What a Two-Helix Minibinder Needs to Hold a DUF4352 Protein

The target is a DUF4352 domain-containing protein from Bacillaceae, and the sequence used here may be only one domain of it. DUF marks a protein family whose function is not yet known.

Target sequence: MKKFFLILISSIIITTGCSSVNEEVKPEKTKTVEALAEGAEKPQKESKKVKLNKSFKAKTSINPEHSTEVKIMVSDYQIVENKSSDADLNSKYDYVQLDVSYENTGDKETSPNLVTLYSFKFFDDNGVEIEVNTFIKQTLMDVTLKEAAVRPGGKNSGRLYFPIPKGSKPKEMVYQTNWVSIVGSNEYLFTLK

The binder is a 63-residue minibinder with two helices, and its site on the target is a patchwork. Near the start of the target chain, helices offer greasy residues such as F5, L6, I9 and I12, along with the charged K29. Loops add the aromatics Y118, F135 and W179, the polar N113, and the charged E131, K137 and E147. Close to the end of the chain, I182 and V183 supply more greasy surface.

Starting binder: MSKAEQIIAIEAEFEKRLSKIIKQFKAETGNNPSDESIERLFDAVEDLQRLALNDVKDVLKDD

Computed backbone of the complex, before any changes:
């Protein structure tokens, strides 16, 4: 098992190098990707404003063929420390804590990607994104939300943690129903206190 | 947007996020990563791969 992981890491390093070469070798592919990314970065409508600790309805995609409806609540927002982990990491990071619960009130199964570490973005009072550290992973904390497809009438709930630079002061949070917005994501804006 | 364009967009976001994970790994470990930090890297990449594959499967799903 660990030998397969070493092979995977080597492939990742090569892929990162190939991404740099892609700028030189495949300008048409890079150009197409930039055009798609630019389209995704241009909002076609404002994010819907929603409140912490109150349920709201969300369509899981803008594509009706893949979309269902969920009743979702995001609650128990706090910034916490992980005093049981590596002291060096705790000196560098604080953790956004969120509880998420949702019920599939629609007629199709949800994606397992509906609520993940990648579903939330955080911004300071100047509107500048606060970068979540996805390398150190929330698994250093007691994460209880499982990434799972949820059938009609089903429910899922749990807790997530988002490592952010220590001393960061999130003022806004955006939930995206898919981490790749151009393929069909709806966005919901929370004001944080 | 075509299925091919959607897959290209998923691949582009995957590459962007992968580069970020590798940058964060290098910043945290420098030149001498521990076995534990290497395992965290594997886990982070596997998680990202899972998300990308889930979206590709959805794009390729027959009507």
């Amino acid at each position: 098992m660990k030998k397969f992981f070493l092979i995977l890491i080597s492939s990742i390093i090569i892929t990162t190098g190939c991404s740099s070469v892609n700028e030189e070798v495949k300008p048409e592919k890079t150009k197409t990707v930039e055009a798609l990314a630019e389209g995704a970065e241009k909002p076609q409508k404002e994010s819907k404003k929603v409140k912490l600790n109150k349920s709201f309805k969300a369509k899981t995609s803008i594509n009706p063929e893949h979309s269902t409806e969920v009743k979702i609540m995001v609650s128990d927002y706090q910034i916490v420390e992980n005093k049981s982990s590596d002291a060096d990491l705790n000196s560098k990071y604080d953790y956004v804590q969120l509880d998420v619960s949702y019920e599939n009130t629609g007629d199709k199964e949800t994606s397992p990607n509906l609520v993940t570490l990648y579903s939330f973005k955080f911004f300071d009072d100047n509107g500048v994104e606060i970068e979540v550290n996805t390398f150190i992973k929330q698994t250093l904390m007691d994460v209880t939300l499982k990434e799972a497809a949820v059938r009609p009438g089903g429910k899922n709930s749990g807790r997530l943690y988002f490592p952010i630079p220590k001393g960061s002061k999130p003022k806004e949070m955006v939930y995206q129903t898919n981490w790749v917005s151009i393929v069909g994501s709806n966005e919901y804006l929370f004001t944080l206190k | 947007m075509s299925k091919a364009e959607q897959i290209i967009a998923i691949e582009a976001e995957f590459e962007k996020r992968l580069s970020k994970i590798i940058k964060q790994f290098k910043a945290e470990t420098g030149n001498n990563p521990s076995d534990e930090s290497i395992e965290r890297l594997f886990d982070a990449v596997e998680d990202l791969q899972r998300l990308a594959l889930n979206d590709v499967k959805d794009v390729l799903k027959d009507d």

Each step below made three edits at once to the best design so far, called the parent sequence. The structures are models, and every rise or fall in affinity comes from a computed score of the interface, not from a laboratory measurement.

Step 1 was Q6M/R17F/L48F. In the parent sequence, Q6 on helix 1 lay against the target's V183. R17, further along that helix, rested on the target's Y118 and W179, with the like-charged K121 nearby. L48 on helix 2 met the same two aromatics. Predicted affinity fell steeply, and the parent sequence stayed as it was. The model could not place this variant reliably, so there are no new contacts to read and the loss cannot be pinned on any one edit.

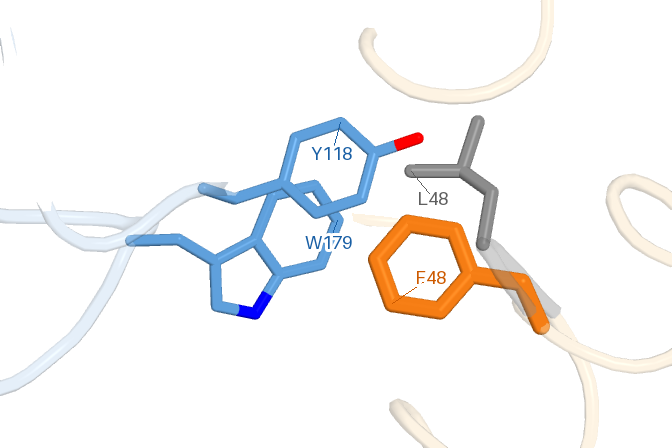
Close-up of L48F laid onto the earlier design's pose, with the old side chain in gray, the new one in orange and the target's Y118 and W179 in blue. Only one of the repeated predictions is pictured each time, with dashes for its possible hydrogen bonds; the text counts only contacts that most of the models share.

Step 2 was R17I/K20Q/A44V. R17 again covered Y118 and W179, K20 on helix 1 sat against the target's acidic E131, and A44 on helix 2 touched the target's K137. Predicted affinity dropped sharply, so none of the three was kept. Once more there was no dependable pose. Losing the positive charge of K20 beside E131 may have contributed, though the step cannot isolate it.

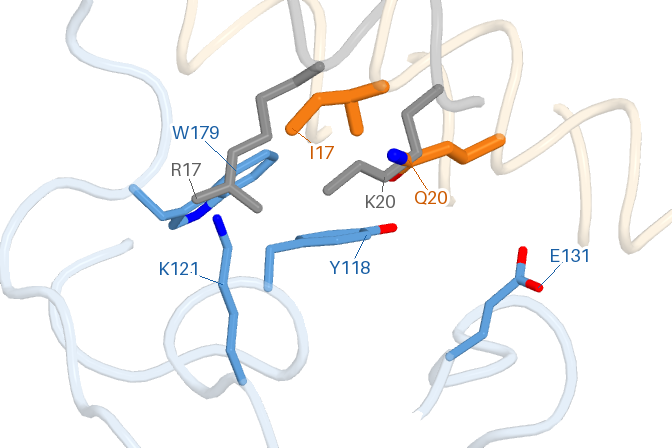
Close-up of R17I and K20Q with the target's Y118, K121, E131 and W179.

Step 3 was I10L/F42L/N54D. I10 on helix 1 only grazed the target's V180 and V183. F42 on helix 2 nestled among the target's F5, L6 and I9, while N54, later on that helix, lay on P112 and hydrogen-bonded to N113. Predicted affinity took another large fall, and the parent sequence stood. L10 reached W179 and V180, but L42 kept only L6, and D54 kept P112 without the hydrogen bond. A likely factor is that leucine, smaller than phenylalanine, covers less of the greasy patch.

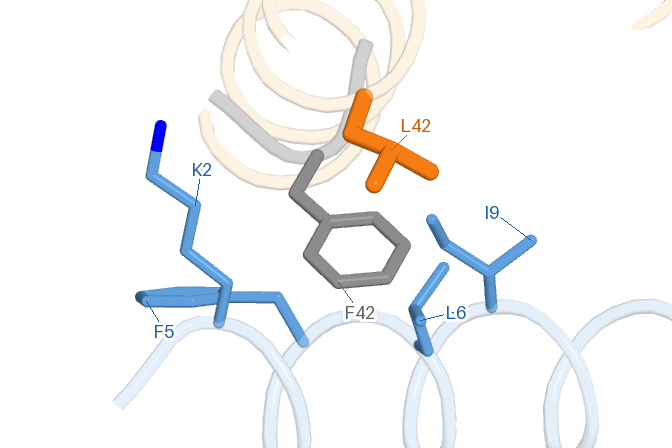
Close-up of F42L with the target's K2, F5, L6 and I9.

Step 4 was Q6L/S19A/L51M. Q6 touched V183, and S19 on helix 1 had no steady contact with the target. L51 on helix 2 lay across the target's N113, T116, Y118 and W179, and its backbone hydrogen-bonded to N113. Predicted affinity rose, and all three edits were carried forward. L6 still met V183, A19 still touched nothing steadily, and M51 kept every contact of the old leucine. Elsewhere, the binder's E13 gained a hydrogen bond to the backbone of the target's S181. Greasy leucine probably suits V183 better than polar glutamine did, but the edits were not tested apart.

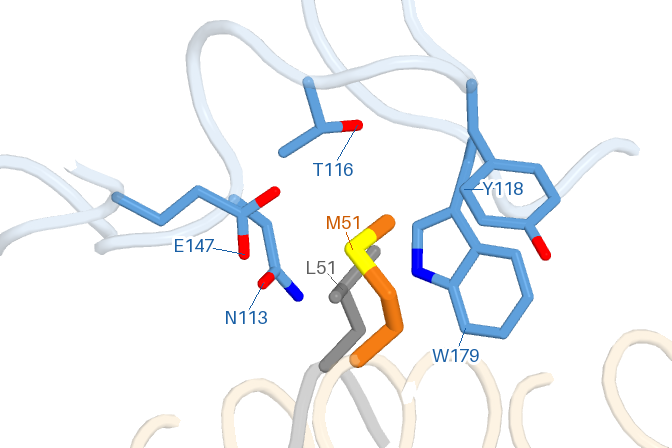
Close-up of L51M with the target's N113, T116, Y118, E147 and W179.

Step 5 was F14Y/E15M/F25I, all on helix 1. F14 came only lightly near the target's W179, E15 was just as marginal beside T16, and F25 lay on F135. Predicted affinity fell, and the edits were dropped. Y14 and I25 held their old contacts, while M15 lost its slight one. The clearer change was at the unedited E11, which lost its salt bridge with the target's K29. That missing charge pair may explain part of the decline.

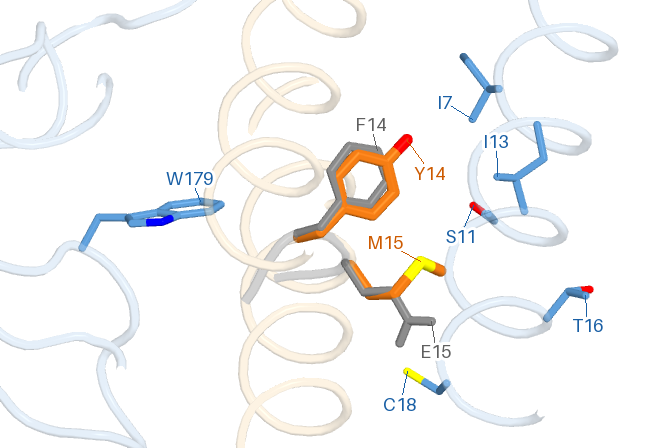
Close-up of F14Y and E15M with the target's I7, S11, I13, T16, C18 and W179.

Step 6 was E11Q/M51K/N54L. E11 paired with K29 and touched I12, M51 spanned N113, T116, Y118 and W179, and N54 lay on P112 with a hydrogen bond to N113. Predicted affinity went down, leaving the parent sequence in place. Q11 had no steady contact. K51 formed a salt bridge with the target's E147 but let go of W179, and L54 touched P112 and E147 without the bond to N113. Neutral glutamine cannot form a salt bridge with K29, which is one plausible cost.

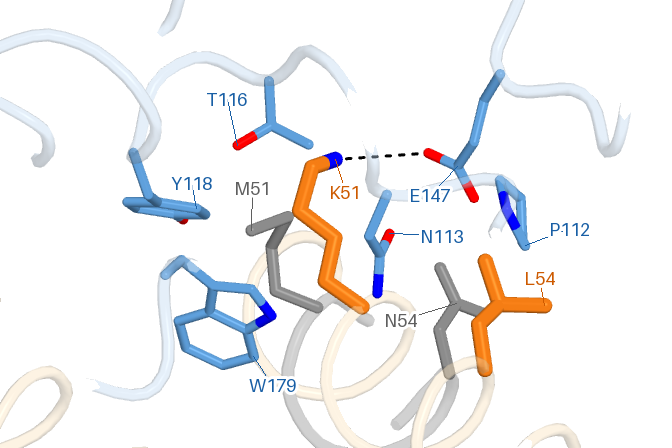
Close-up of M51K and N54L with the target's P112, N113, T116, Y118, E147 and W179.

Step 7 was I21L/E28V/D58F. I21 on helix 1 lightly touched the target's Y118, T134 and F135. E28, near the end of that helix, formed a salt bridge with K92 and a hydrogen bond with Y93, with the like-charged D88 close by. D58, late in helix 2, touched H66 and hydrogen-bonded to it through its backbone. Predicted affinity rose, and the three edits joined the parent sequence. L21 settled on F135, V28 on Y93, F135 and I136, and F58 spread over I62, H66, E109, T110 and S111. The larger surface covered by F58 is a reasonable explanation, though the credit is shared among the three.

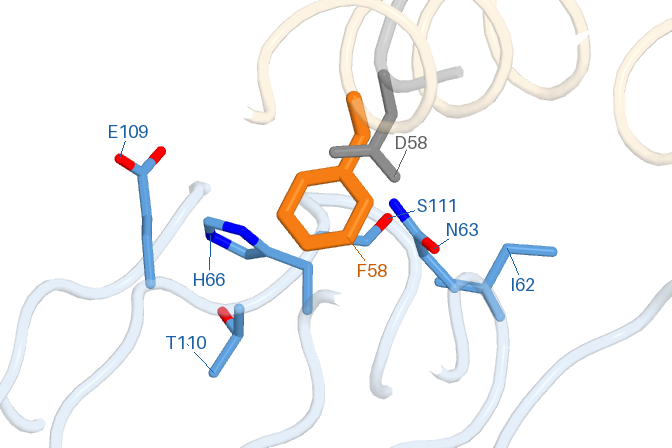
Close-up of D58F with the target's I62, N63, H66, E109, T110 and S111.

Step 8 was E11Q/D43L/F58W. E11 held its salt bridge with K29, D43 on helix 2 barely reached K137, and F58 covered the I62 to S111 region just described. Predicted affinity declined, and the parent sequence was unchanged. The pose shifted. W58 lost I62 but added P112 and a backbone hydrogen bond to N63. Q11 moved to I14, L43 made only slight contact with Q138, and the binder's L6 lost N63. The missing charge pair at K29 is again a fair suspect.

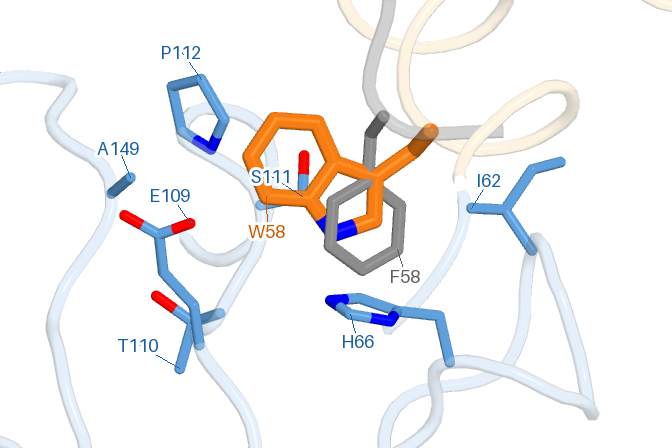
Close-up of F58W with the target's I62, H66, E109, T110, S111, P112 and A149.

Step 9 was A9I/L48Y/K61Y. A9 on helix 1 touched I182, L48 rested on Y118 and W179, and K61, near the end of helix 2, made a salt bridge with E109. Predicted affinity fell a long way, and nothing was kept. I9 added V183 to its contacts, and Y48 gained a hydrogen bond to T134 but lost W179. Y61 had no steady contact, and the pose moved. Tyrosine has no positive charge to offer E109, which may be part of the loss.

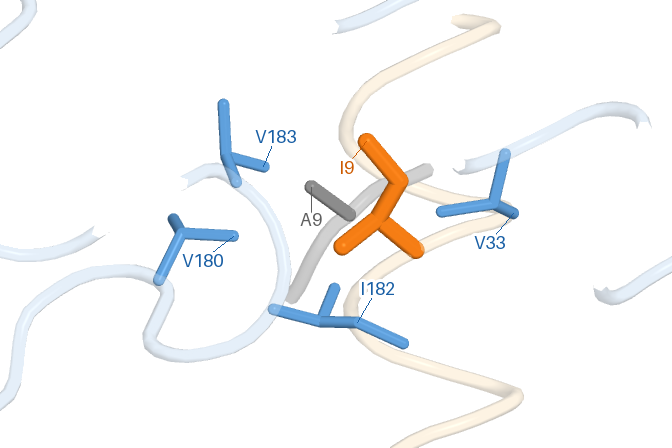
Close-up of A9I with the target's V33, V180, I182 and V183.

Step 10 was I8V/V28F/E46Q. I8 on helix 1 lay against the target's T32 and L36, V28 against Y93, F135 and I136, and E46 on helix 2 had no steady contact. Predicted affinity stayed about level, so the parent sequence was retained. V8 kept only L36, F28 added K92, and Q46 still touched nothing steadily. Small gains and losses appear to have balanced out.

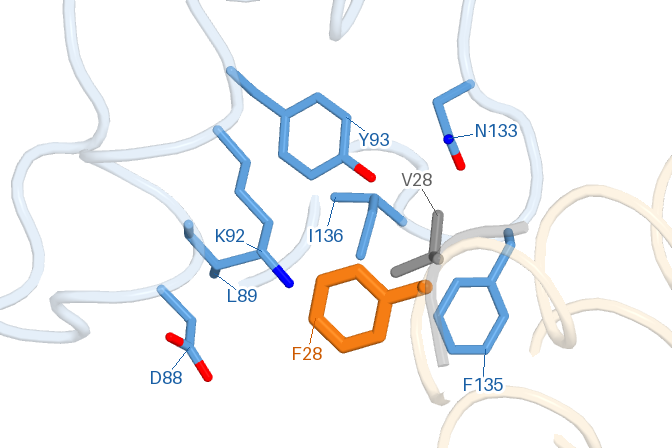
Close-up of V28F with the target's D88, L89, K92, Y93, N133, F135 and I136.

Step 11 was E13Q/L21F/N54D. E13 on helix 1 lay on W179 and V180 and hydrogen-bonded to S181, L21 sat on F135, and N54 touched P112 and hydrogen-bonded to N113 and E147. Predicted affinity fell heavily, and the edits were discarded. Q13 now hydrogen-bonded to the backbone of W179 instead of S181, F21 added T134, and D54 kept only P112. The pose shifted too. A negative aspartate is a poor neighbor for the target's E147, which may have added to the loss.

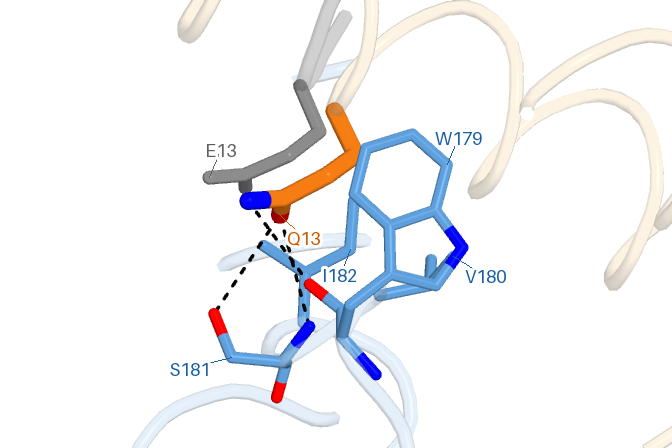
Close-up of E13Q with the target's W179, V180, S181 and I182.

Step 12 was I22G/R50W/L53V. I22 on helix 1 had no steady contact. On helix 2, R50 formed a salt bridge with E147 and L53 touched F5. Predicted affinity fell, and the parent sequence held. G22 and W50 had no steady contacts, and V53 merely brushed the target's M1. The unedited D55 also lost I62 and N113. Uncharged tryptophan cannot replace arginine's salt bridge, a probable part of the cost.

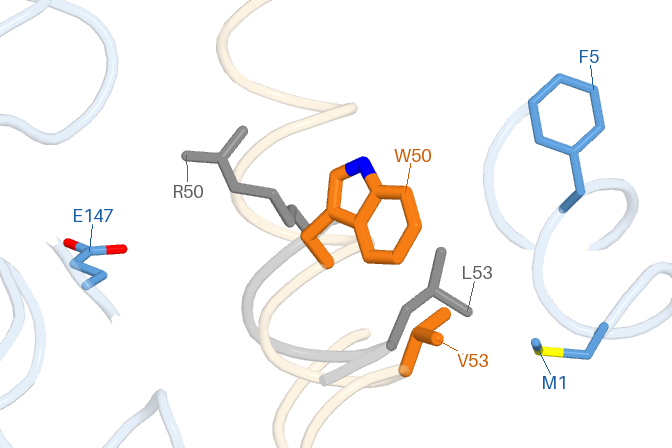
Close-up of L53V and R50W with the target's M1, F5 and E147.

Step 13 was L18W/K20D/F58E. L18 on helix 1 touched I12, K20 lightly met E131, and F58 covered I62, H66, E109, T110 and S111. Predicted affinity dropped, so the edits were not adopted. W18 and D20 found no steady contact. E58 kept I62 and hydrogen-bonded to H66, with a backbone hydrogen bond to N63, but the pose shifted and E11 lost its salt bridge with K29. Glutamate gives up the greasy ring that had covered this loop, which may have hurt.

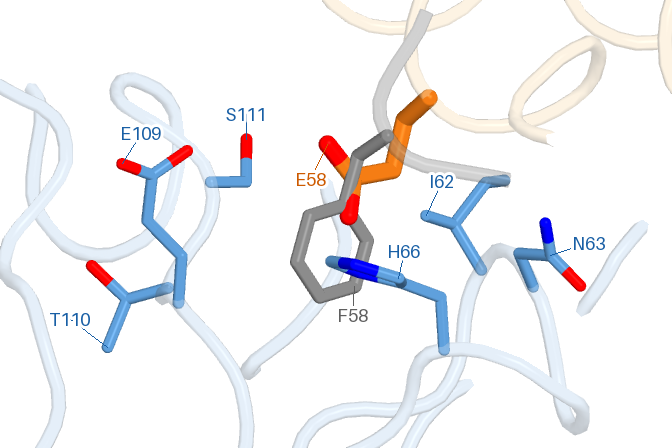
Close-up of F58E with the target's I62, N63, H66, E109, T110 and S111.

Step 14 was E5S/L6G/R50M. E5 on helix 1 lay against L36, L6 against N63 and V183, and R50 was paired with E147. Predicted affinity fell by a large margin, and the parent sequence remained. None of the three new residues kept a steady contact, and the pose shifted, with A9 losing I182. Glycine has no side chain to cover V183, so L6G is a likely contributor, but not a proven one.

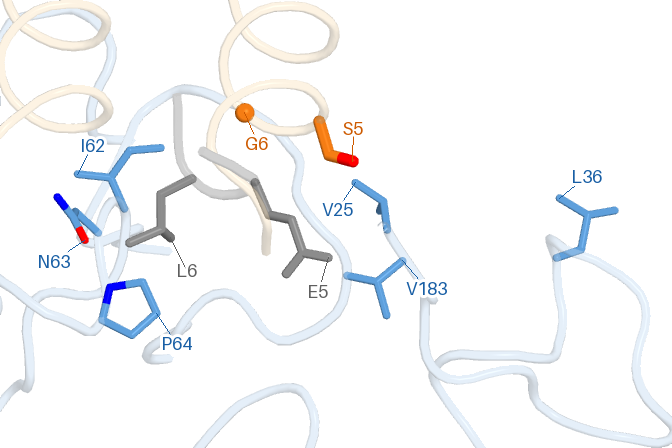
Close-up of L6G and E5S with the target's V25, L36, I62, N63, P64 and V183.

Step 15 was E13S/L48M/D55W. E13 held W179, V180 and S181, and L48 lay on Y118 and W179. D55 on helix 2 touched I62 and hydrogen-bonded to S111, N113 and W179. Predicted affinity fell sharply, and the parent sequence stood. With no reliable pose, the contacts cannot explain the loss. Replacing a small, charged aspartate with a bulky tryptophan is one possible cause.

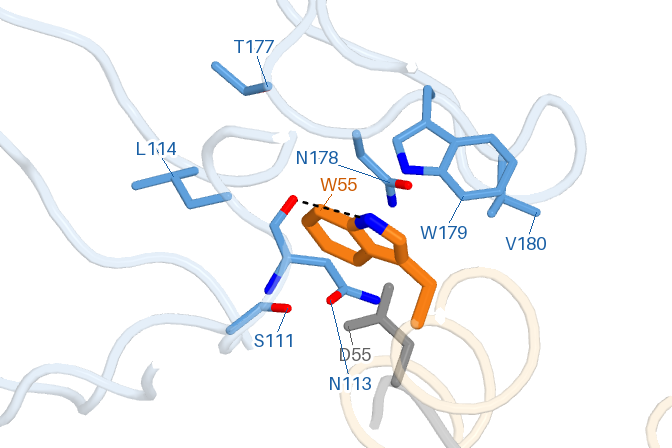
Close-up of D55W with the target's S111, N113, L114, T177, N178, W179 and V180.

The best design overall is therefore the starting sequence with Q6L/S19A/L51M and I21L/E28V/D58F, and its predicted affinity is far above that of the start.

Final binder: MSKAELIIAIEAEFEKRLAKLIKQFKAVTGNNPSDESIERLFDAVEDLQRMALNDVKFVLKDD

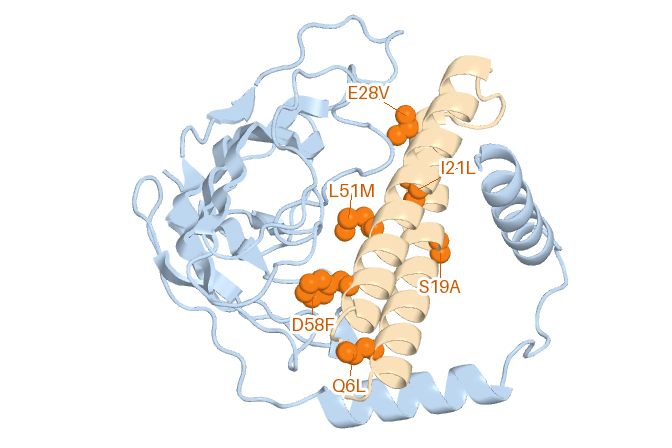
The whole final complex, with the target in pale blue, the binder in pale orange and the side chains that differ from the start shown as orange spheres.

What does this target want from a binder? The predictions favor greasy side chains where the target is greasy: leucine at 6 against V183, phenylalanine at 42 against the F5 and L6 region, and leucine at 48 against Y118 and W179. Phenylalanine, tyrosine and methionine at 48 all came in steps with large predicted losses. At 58, phenylalanine is favored over the aspartate, tryptophan and glutamate also modelled there. At 28, valine and phenylalanine scored alike, so that spot looks tolerant of greasy residues.

Charge matters where it has a partner. The predictions favor keeping E11 for K29, R50 for E147 and K61 for E109. They also favor keeping R17 beside Y118 and W179, and the polar E13, N54 and D55 with their hydrogen bonds. What to avoid is neutralizing those charges, putting aspartate or leucine at 54, or trimming position 6 to glycine. Because every step changed three residues together, these are well-supported leads, not isolated effects.